# Side-chain changes in a minibinder against a DUF4440 protein

The target was a DUF4440 domain-containing protein from Granulicella.

Target sequence: MAVIAVLGVRGTVRAEGQAGSTAHEHKRTLHPKRAEREEVEALEHQWEKAMLAGDVATMDRLLSDDYLGVTITGDLLTKNQQLDRMRDRQLMMTKLQTTESRIKLIGHIAIVTSLAQISGQMDGKAVDGSFRYTRVYQRLSNGSWRITSFEATRVQPGYRLGQHPDSETGQE

Starting binder: MTDRLSPEDIDYIAELQERIMAVEDEDGLNVLLDYKEKIADIIATRFPDHEAAQRSVRIRRRMIEELRAELQ

Co-folded model of the target and the binder:
Amino acid sequence: MAVIAVLGVRGTVRAEGQAGSTAHEHKRTLHPKRAEREEVEALEHQWEKAMLAGDVATMDRLLSDDYLGVTITGDLLTKNQQLDRMRDRQLMMTKLQTTESRIKLIGHIAIVTSLAQISGQMDGKAVDGSFRYTRVYQRLSNGSWRITSFEATRVQPGYRLGQHPDSETGQE
Amino acid sequence: MTDRLSPEDIDYIAELQERIMAVEDEDGLNVLLDYKEKIADIIATRFPDHEAAQRSVRIRRRMIEELRAELQ
Repeated sequence: MAVIAVLGVRGTVRAEGQAGSTAHEHKRTLHPKRAEREEVEALEHQWEKAMLAGDVATMDRLLSDDYLGVTITGDLLTKNQQLDRMRDRQLMMTKLQTTESRIKLIGHIAIVTSLAQISGQMDGKAVDGSFRYTRVYQRLSNGSWRITSFEATRVQPGYRLGQHPDSETGQE
Repeated sequence: MTDRLSPEDIDYIAELQERIMAVEDEDGLNVLLDYKEKIADIIATRFPDHEAAQRSVRIRRRMIEELRAELQ
């Protein structure tokens, strides 16, 4: 931006090029946040692939040692319990489609919410339905991200995938 | 093996999820930290004898405290 800087100046005092812009500009560049968002998006993709493939090694790298998850059946799982159930094929996804994913970055925390349509098995029971997923990531001092928590809640029957039941109707 | 949250606890988590989905930008930091804190509180209350869960809750609470201090 500072072409004038080469020239000296100090001419910085005469930032005429800037004088032409009267628009309110309150937003700084978000280059670091864009990169972090892309990293978290890639980790989300890795998580989905690992769940579909039963890839315990990848899941081990994604989960922090203090991970706690609330499963789609309401069970609390530690990291080791998650890995053991995947290893023993007691936690399997055969279908996973996510939509409405949003990533919110705060310092070294990322919170991801999404709508998930899944099919699979948990402890010998078939699971099929729509769920709201939340995963929380924490960036470690070495720069890598790890998942510290997961919470799944059931979306009510009839929730549309792409439908908006109210905006136009205004009915009771 | 019976470490399962009640349907009422799950409904409350769904309410918390709705609150964080309503946040559109980083100005909602307190709402997002509140989410983490309330999930930890549920787990701590429901599983008092679960050693691994209690250890994880302590780590989460300390991290939340540190982040809130950085807001000053």

Every structure here was modelled, and every effect on binding was a computational judgement of that modelled interface, with nothing measured.

## Trial 1: p.Glu18Arg

We began in the binder's first helix, where p.Glu18Arg reversed the charge of a residue with no consistent target contact. The change was predicted to weaken binding greatly against the starting design, which remained the reference.

Arginine found no lasting partner either. Elsewhere, binder Asp3 and Gln17 lost hydrogen bonds to the backbone of target Leu76 and Arg132, respectively, so the damage may have been indirect.

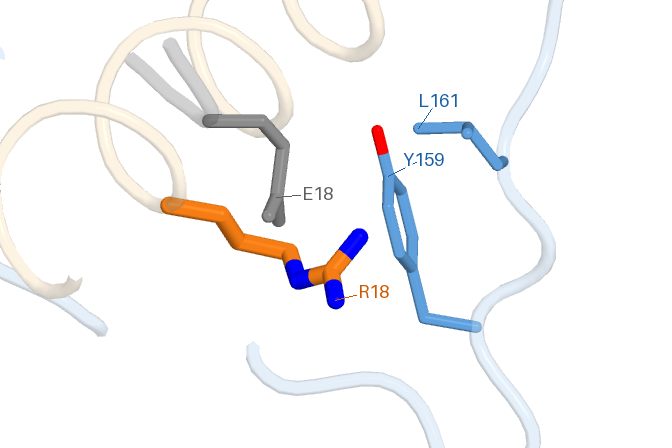
The p.Glu18Arg change, with the old side chain gray, the new one orange, and target Tyr159 and Leu161 blue. Dashes in these pictures mark polar contacts in a single prediction; the description keeps to bonds found in a majority of the models.

## Trial 2: p.Ile10Gln

In the same helix, p.Ile10Gln replaced a hydrophobic residue resting on target Gly74. This was predicted to strengthen binding, and the design became the reference.

Glutamine kept that contact, while binder Arg4 gained a hydrogen bond to the backbone of target Thr73. A polar amide perhaps suited the backbone groups along this stretch better.

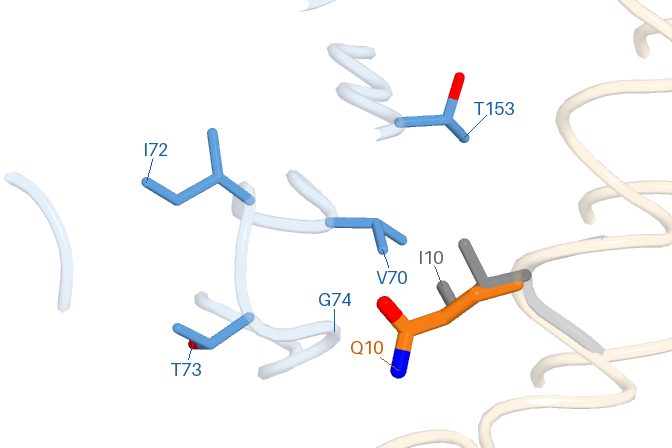
The p.Ile10Gln change beside target Val70, Ile72, Thr73, Gly74 and Thr153.

## Trial 3: p.Ile39Asn

Over in the second helix, p.Ile39Asn put an amide where isoleucine had leaned against target Glu151. It was predicted to be severely damaging and was dropped.

Asparagine did form a hydrogen bond to Glu151. But polar groups must shed water to pair up, and the bond probably repaid neither that cost nor the lost hydrophobic bulk. Asparagine is also a poor helix former.

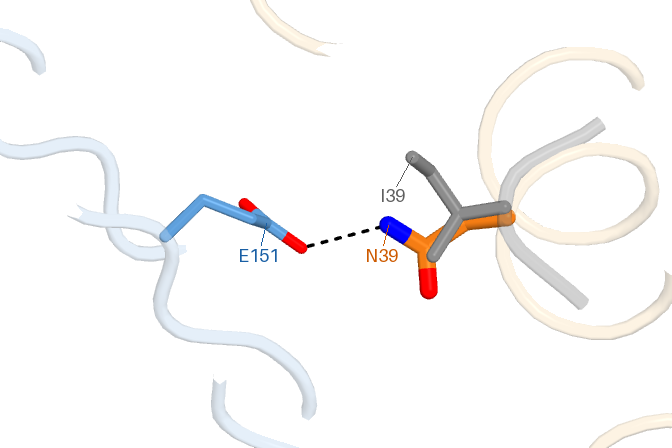
The p.Ile39Asn change facing target Glu151.

## Trial 4: p.Gln17His

What about p.Gln17His? This first-helix glutamine hydrogen-bonded to target Thr134 and Thr153 and to the target backbone at Arg132 and Glu151. Replacing it was predicted to weaken binding sharply, so the reference stood.

Histidine touched Thr134 and Glu151 but hydrogen-bonded only to Glu151. The binder shifted, and its Ile13 and Ala14 left target Thr153. The rigid ring apparently could not reproduce the amide's network.

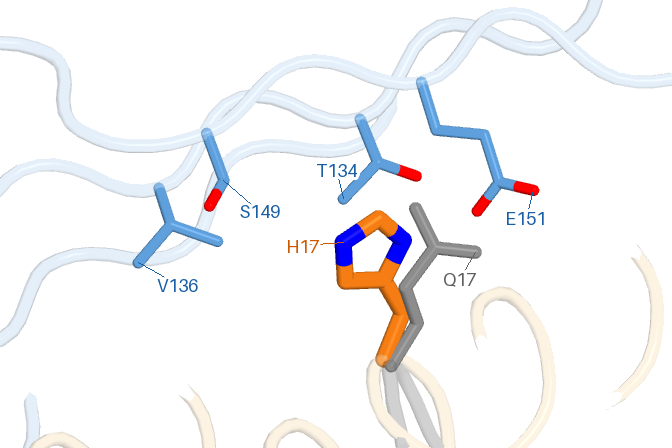
The p.Gln17His change, with the old binder laid onto the new pose, near target Thr134, Val136, Ser149 and Glu151.

## Trial 5: p.Ile43Ala

Next, p.Ile43Ala shortened a second-helix residue that bridged target Leu68 and Leu76. This was predicted to be harmful and was not kept.

Alanine reached only Leu68, and the binder settled into a different position. Spanning those two leucines likely took a larger hydrophobic side chain.

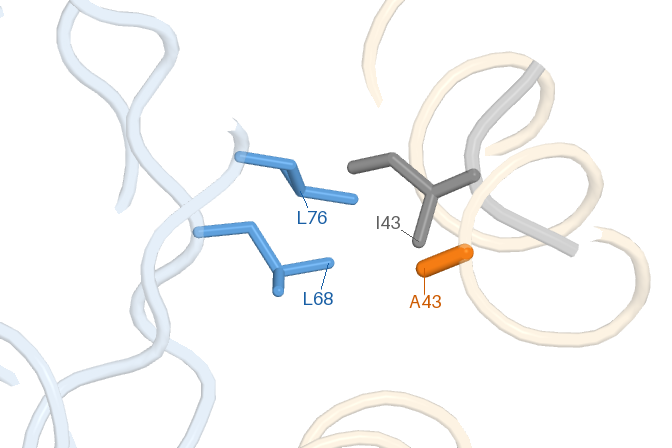
The p.Ile43Ala change with target Leu68 and Leu76.

## Trial 6: p.Lys36Leu

With p.Lys36Leu, the second helix gave up a lysine that touched target Val136 and hydrogen-bonded to target Thr148. The change was predicted to be advantageous, and it joined Gln10 in the new reference.

Leucine lost the hydrogen bond but nestled against both Ile111 and Val136 on the target's strands, while binder Met63 reached target Ile109. This nonpolar patch plausibly preferred a hydrocarbon neighbour to a charged one.

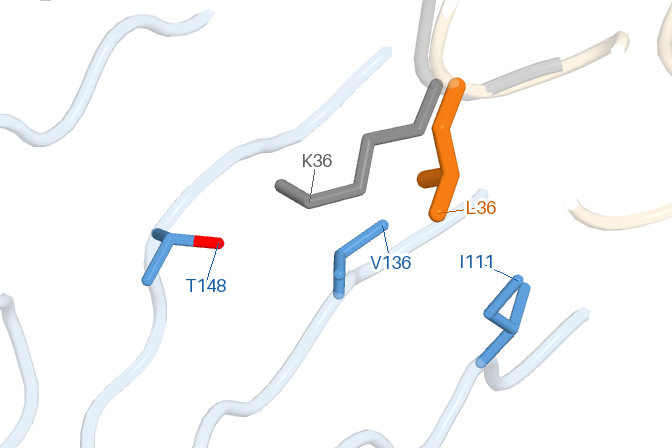
The p.Lys36Leu change among target Ile111, Val136 and Thr148.

## Trial 7: p.Thr2Val

In the binder's opening loop, p.Thr2Val altered a threonine that only grazed target Asp75 and Arg85. It was predicted to be tolerated, without benefit, and the reference held.

Valine lay against Asp75, but a nonpolar contact with an acidic residue presumably offered little.

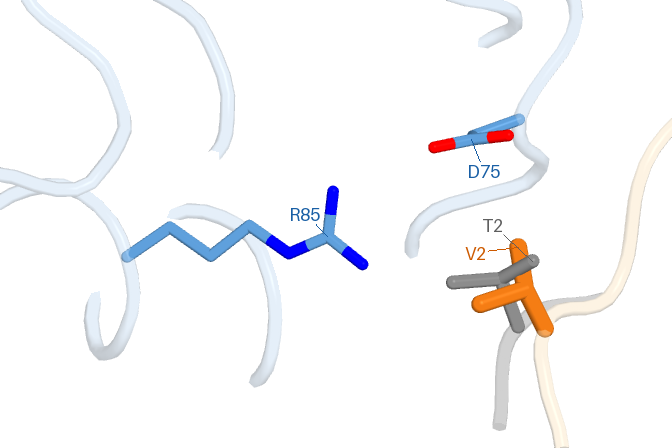
The p.Thr2Val change near target Asp75 and Arg85.

## Trial 8: p.Glu18Arg

Then p.Glu18Arg came round again, now alongside Gln10 and Leu36, with the glutamate still lacking a regular target partner. This time it was predicted to be harmless, though it was not adopted.

Arginine again stayed unengaged, while binder Arg60 gained a salt bridge to target Asp66. Contacts at position 18 did not explain the contrast with trial 1, a reason to be wary of carrying a verdict between backgrounds.

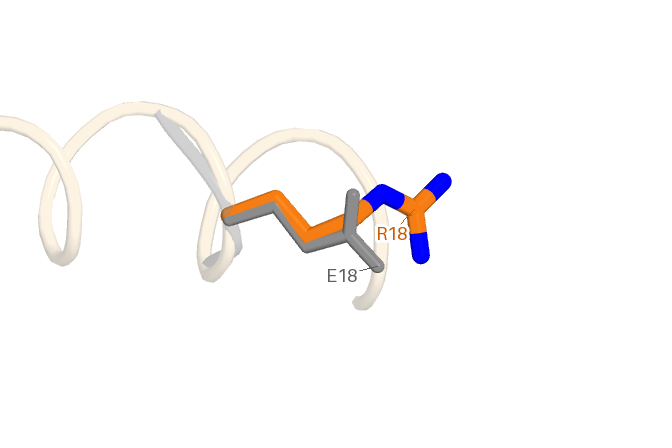
The p.Glu18Arg change, with no target residue close enough to draw.

## Trial 9: p.Met63Leu

In the third helix, p.Met63Leu replaced a methionine lying on target Ile109. Predicted binding stayed about the same, and methionine remained.

Leucine held Ile109 and added target His108, so the two hydrophobic side chains seemed to do much the same job.

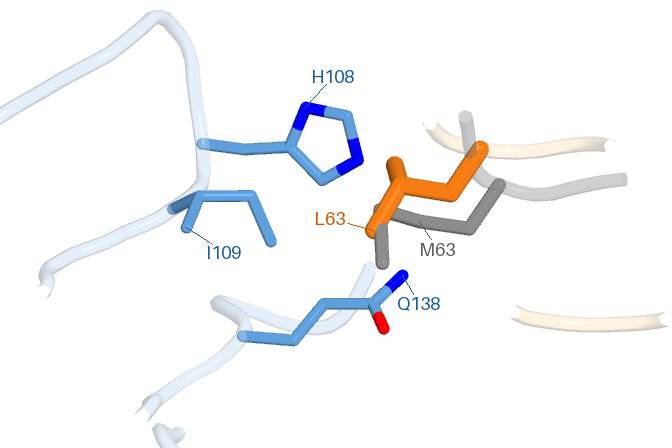
The p.Met63Leu change beside target His108, Ile109 and Gln138.

## Trial 10: p.Leu67Ser

One turn along, p.Leu67Ser put a small polar residue where leucine had met target Ile106 and Ile109. This was predicted to be tolerated, leaving the reference in place.

Serine only brushed Ile109. However, binder Leu33 now reached Ile106 and binder Leu36 reached Ile109, which may have compensated.

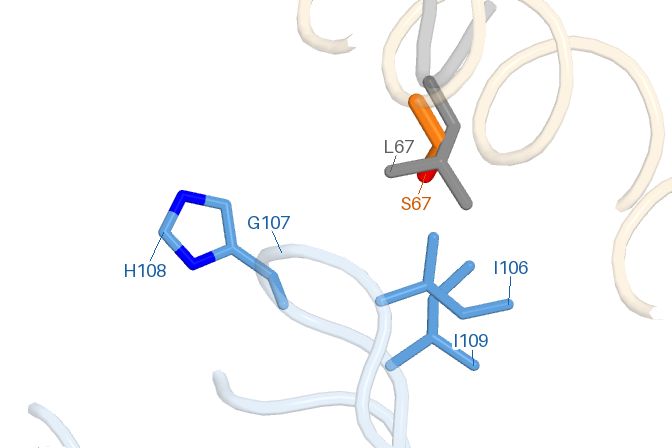
The p.Leu67Ser change alongside target Ile106, Gly107, His108 and Ile109.

## Trial 11: p.Glu70Ala

Near that helix's end, p.Glu70Ala removed a charge with no persistent target contact. It was predicted to be harmless but was not carried forward.

Alanine also stayed clear of the target, suggesting that this position lay outside the working interface.

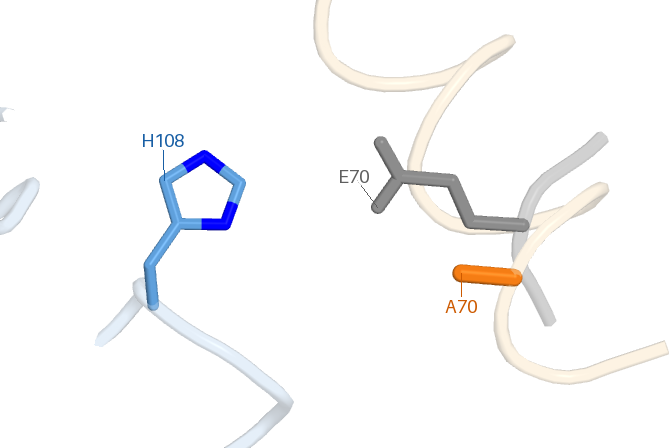
The p.Glu70Ala change with target His108.

## Trial 12: p.Leu67Ala

With p.Leu67Ala, we returned to the leucine on target Ile106 and Ile109. The change was predicted to be neither helpful nor harmful, so leucine stayed.

Alanine only skimmed both isoleucines, and binder Leu33 again picked up Ile106. Together with the serine result, this suggested that bulk here was dispensable.

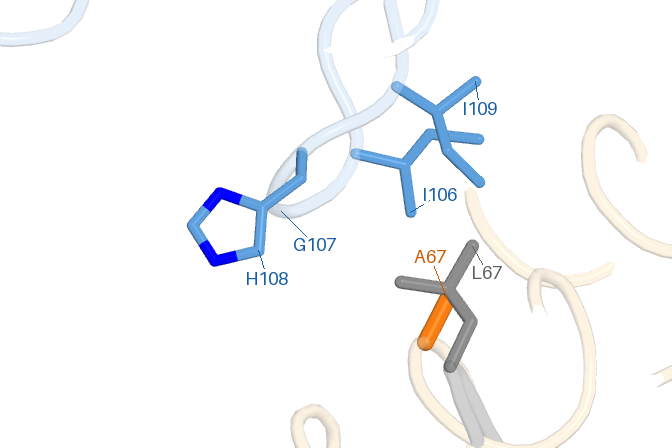
The p.Leu67Ala change near target Ile106, Gly107, His108 and Ile109.

## Trial 13: p.Asp3Lys

Back in the opening loop, p.Asp3Lys flipped the charge of a residue whose backbone hydrogen-bonded to that of target Leu76. It was predicted to be tolerated, with no gain to displace the reference.

Lysine lost that bond and made only glancing contact with target Asp75. The bond thus appeared nonessential, at least in this background.

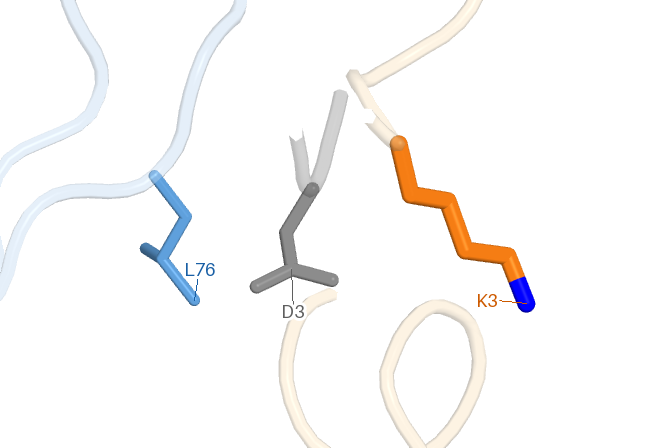
The p.Asp3Lys change beside target Leu76.

## Trial 14: p.Ser56Trp

In the third helix, p.Ser56Trp greatly enlarged a residue that touched target Asp66 and Leu68 and hydrogen-bonded to the Asp66 backbone. Binding was predicted to be essentially unchanged, and serine was retained.

Tryptophan rested on target Leu68 and Ser149 and hydrogen-bonded to the backbone of target Thr148, while binder Ile43 lost Leu68. Gains and losses probably cancelled.

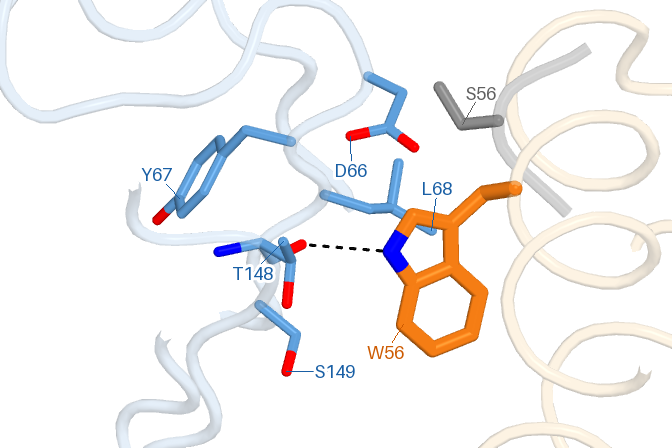
The p.Ser56Trp change among target Asp66, Tyr67, Leu68, Thr148 and Ser149.

## Trial 15: p.Thr2Ile

The p.Thr2Ile change revisited the loop threonine at the fringe of target Asp75 and Arg85. It was predicted to be harmless, and the reference stood.

Isoleucine scarcely met Asp75. As with valine, extra hydrophobicity seemed to buy nothing beside these charged residues.

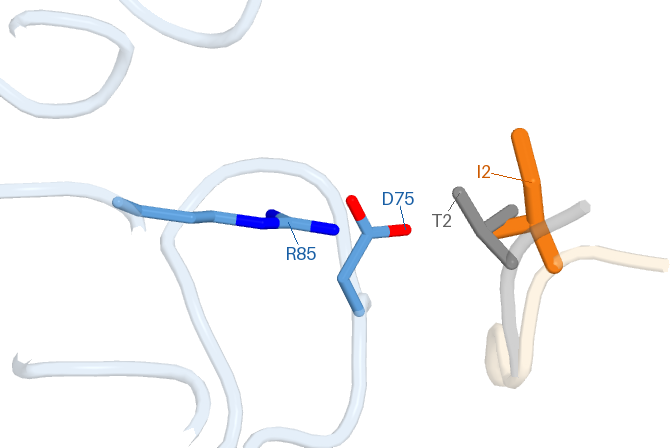
The p.Thr2Ile change with target Asp75 and Arg85.

## Trial 16: p.Met63Val

With p.Met63Val, a shorter, branched residue replaced the third-helix methionine against target Ile109. This was predicted to be tolerated but brought no advantage and was set aside.

Valine still touched Ile109, as leucine had, so this contact apparently accepted several hydrophobic shapes.

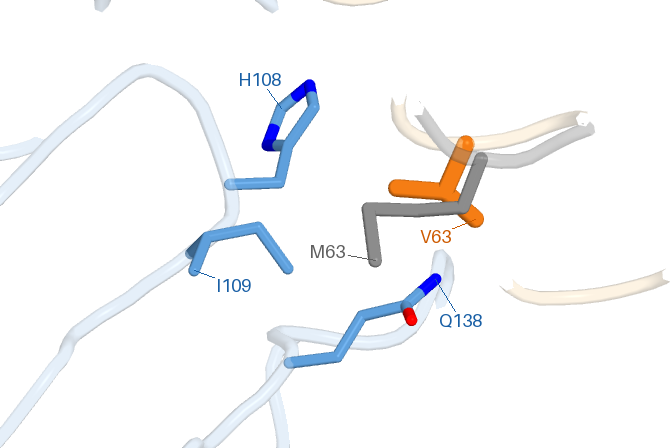
The p.Met63Val change near target His108, Ile109 and Gln138.

## What the predictions favored

The best design overall carried p.Ile10Gln + p.Lys36Leu. It had a confidently modelled interface and was predicted to bind better than the start.

Final binder: MTDRLSPEDQDYIAELQERIMAVEDEDGLNVLLDYLEKIADIIATRFPDHEAAQRSVRIRRRMIEELRAELQ

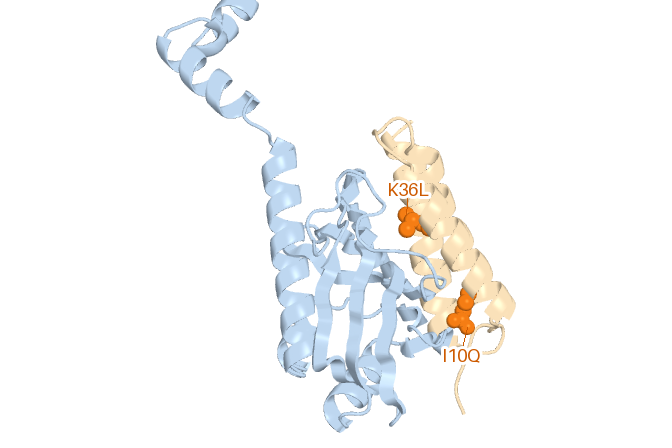
The whole final complex, with the target pale blue, the binder pale orange and the side chains that differ from the start as orange spheres.

So what did this target want? The predictions favored hydrophobic side chains against its strands: binder Leu36 on target Ile111 and Val136, binder Ile39 against target Glu151, and binder Ile43 across target Leu68 and Leu76. They also favored two binder glutamines, Gln10 beside target Gly74 and Gln17 in its hydrogen-bond network with target Arg132, Thr134, Glu151 and Thr153.

Binder positions 2, 3, 56, 63, 67 and 70 accepted the changes tried without predicted gain, while the response to arginine at 18 varied with the background. The predictions argued against histidine at 17, alanine at 43 and asparagine at 39, even though that asparagine offered a new hydrogen bond.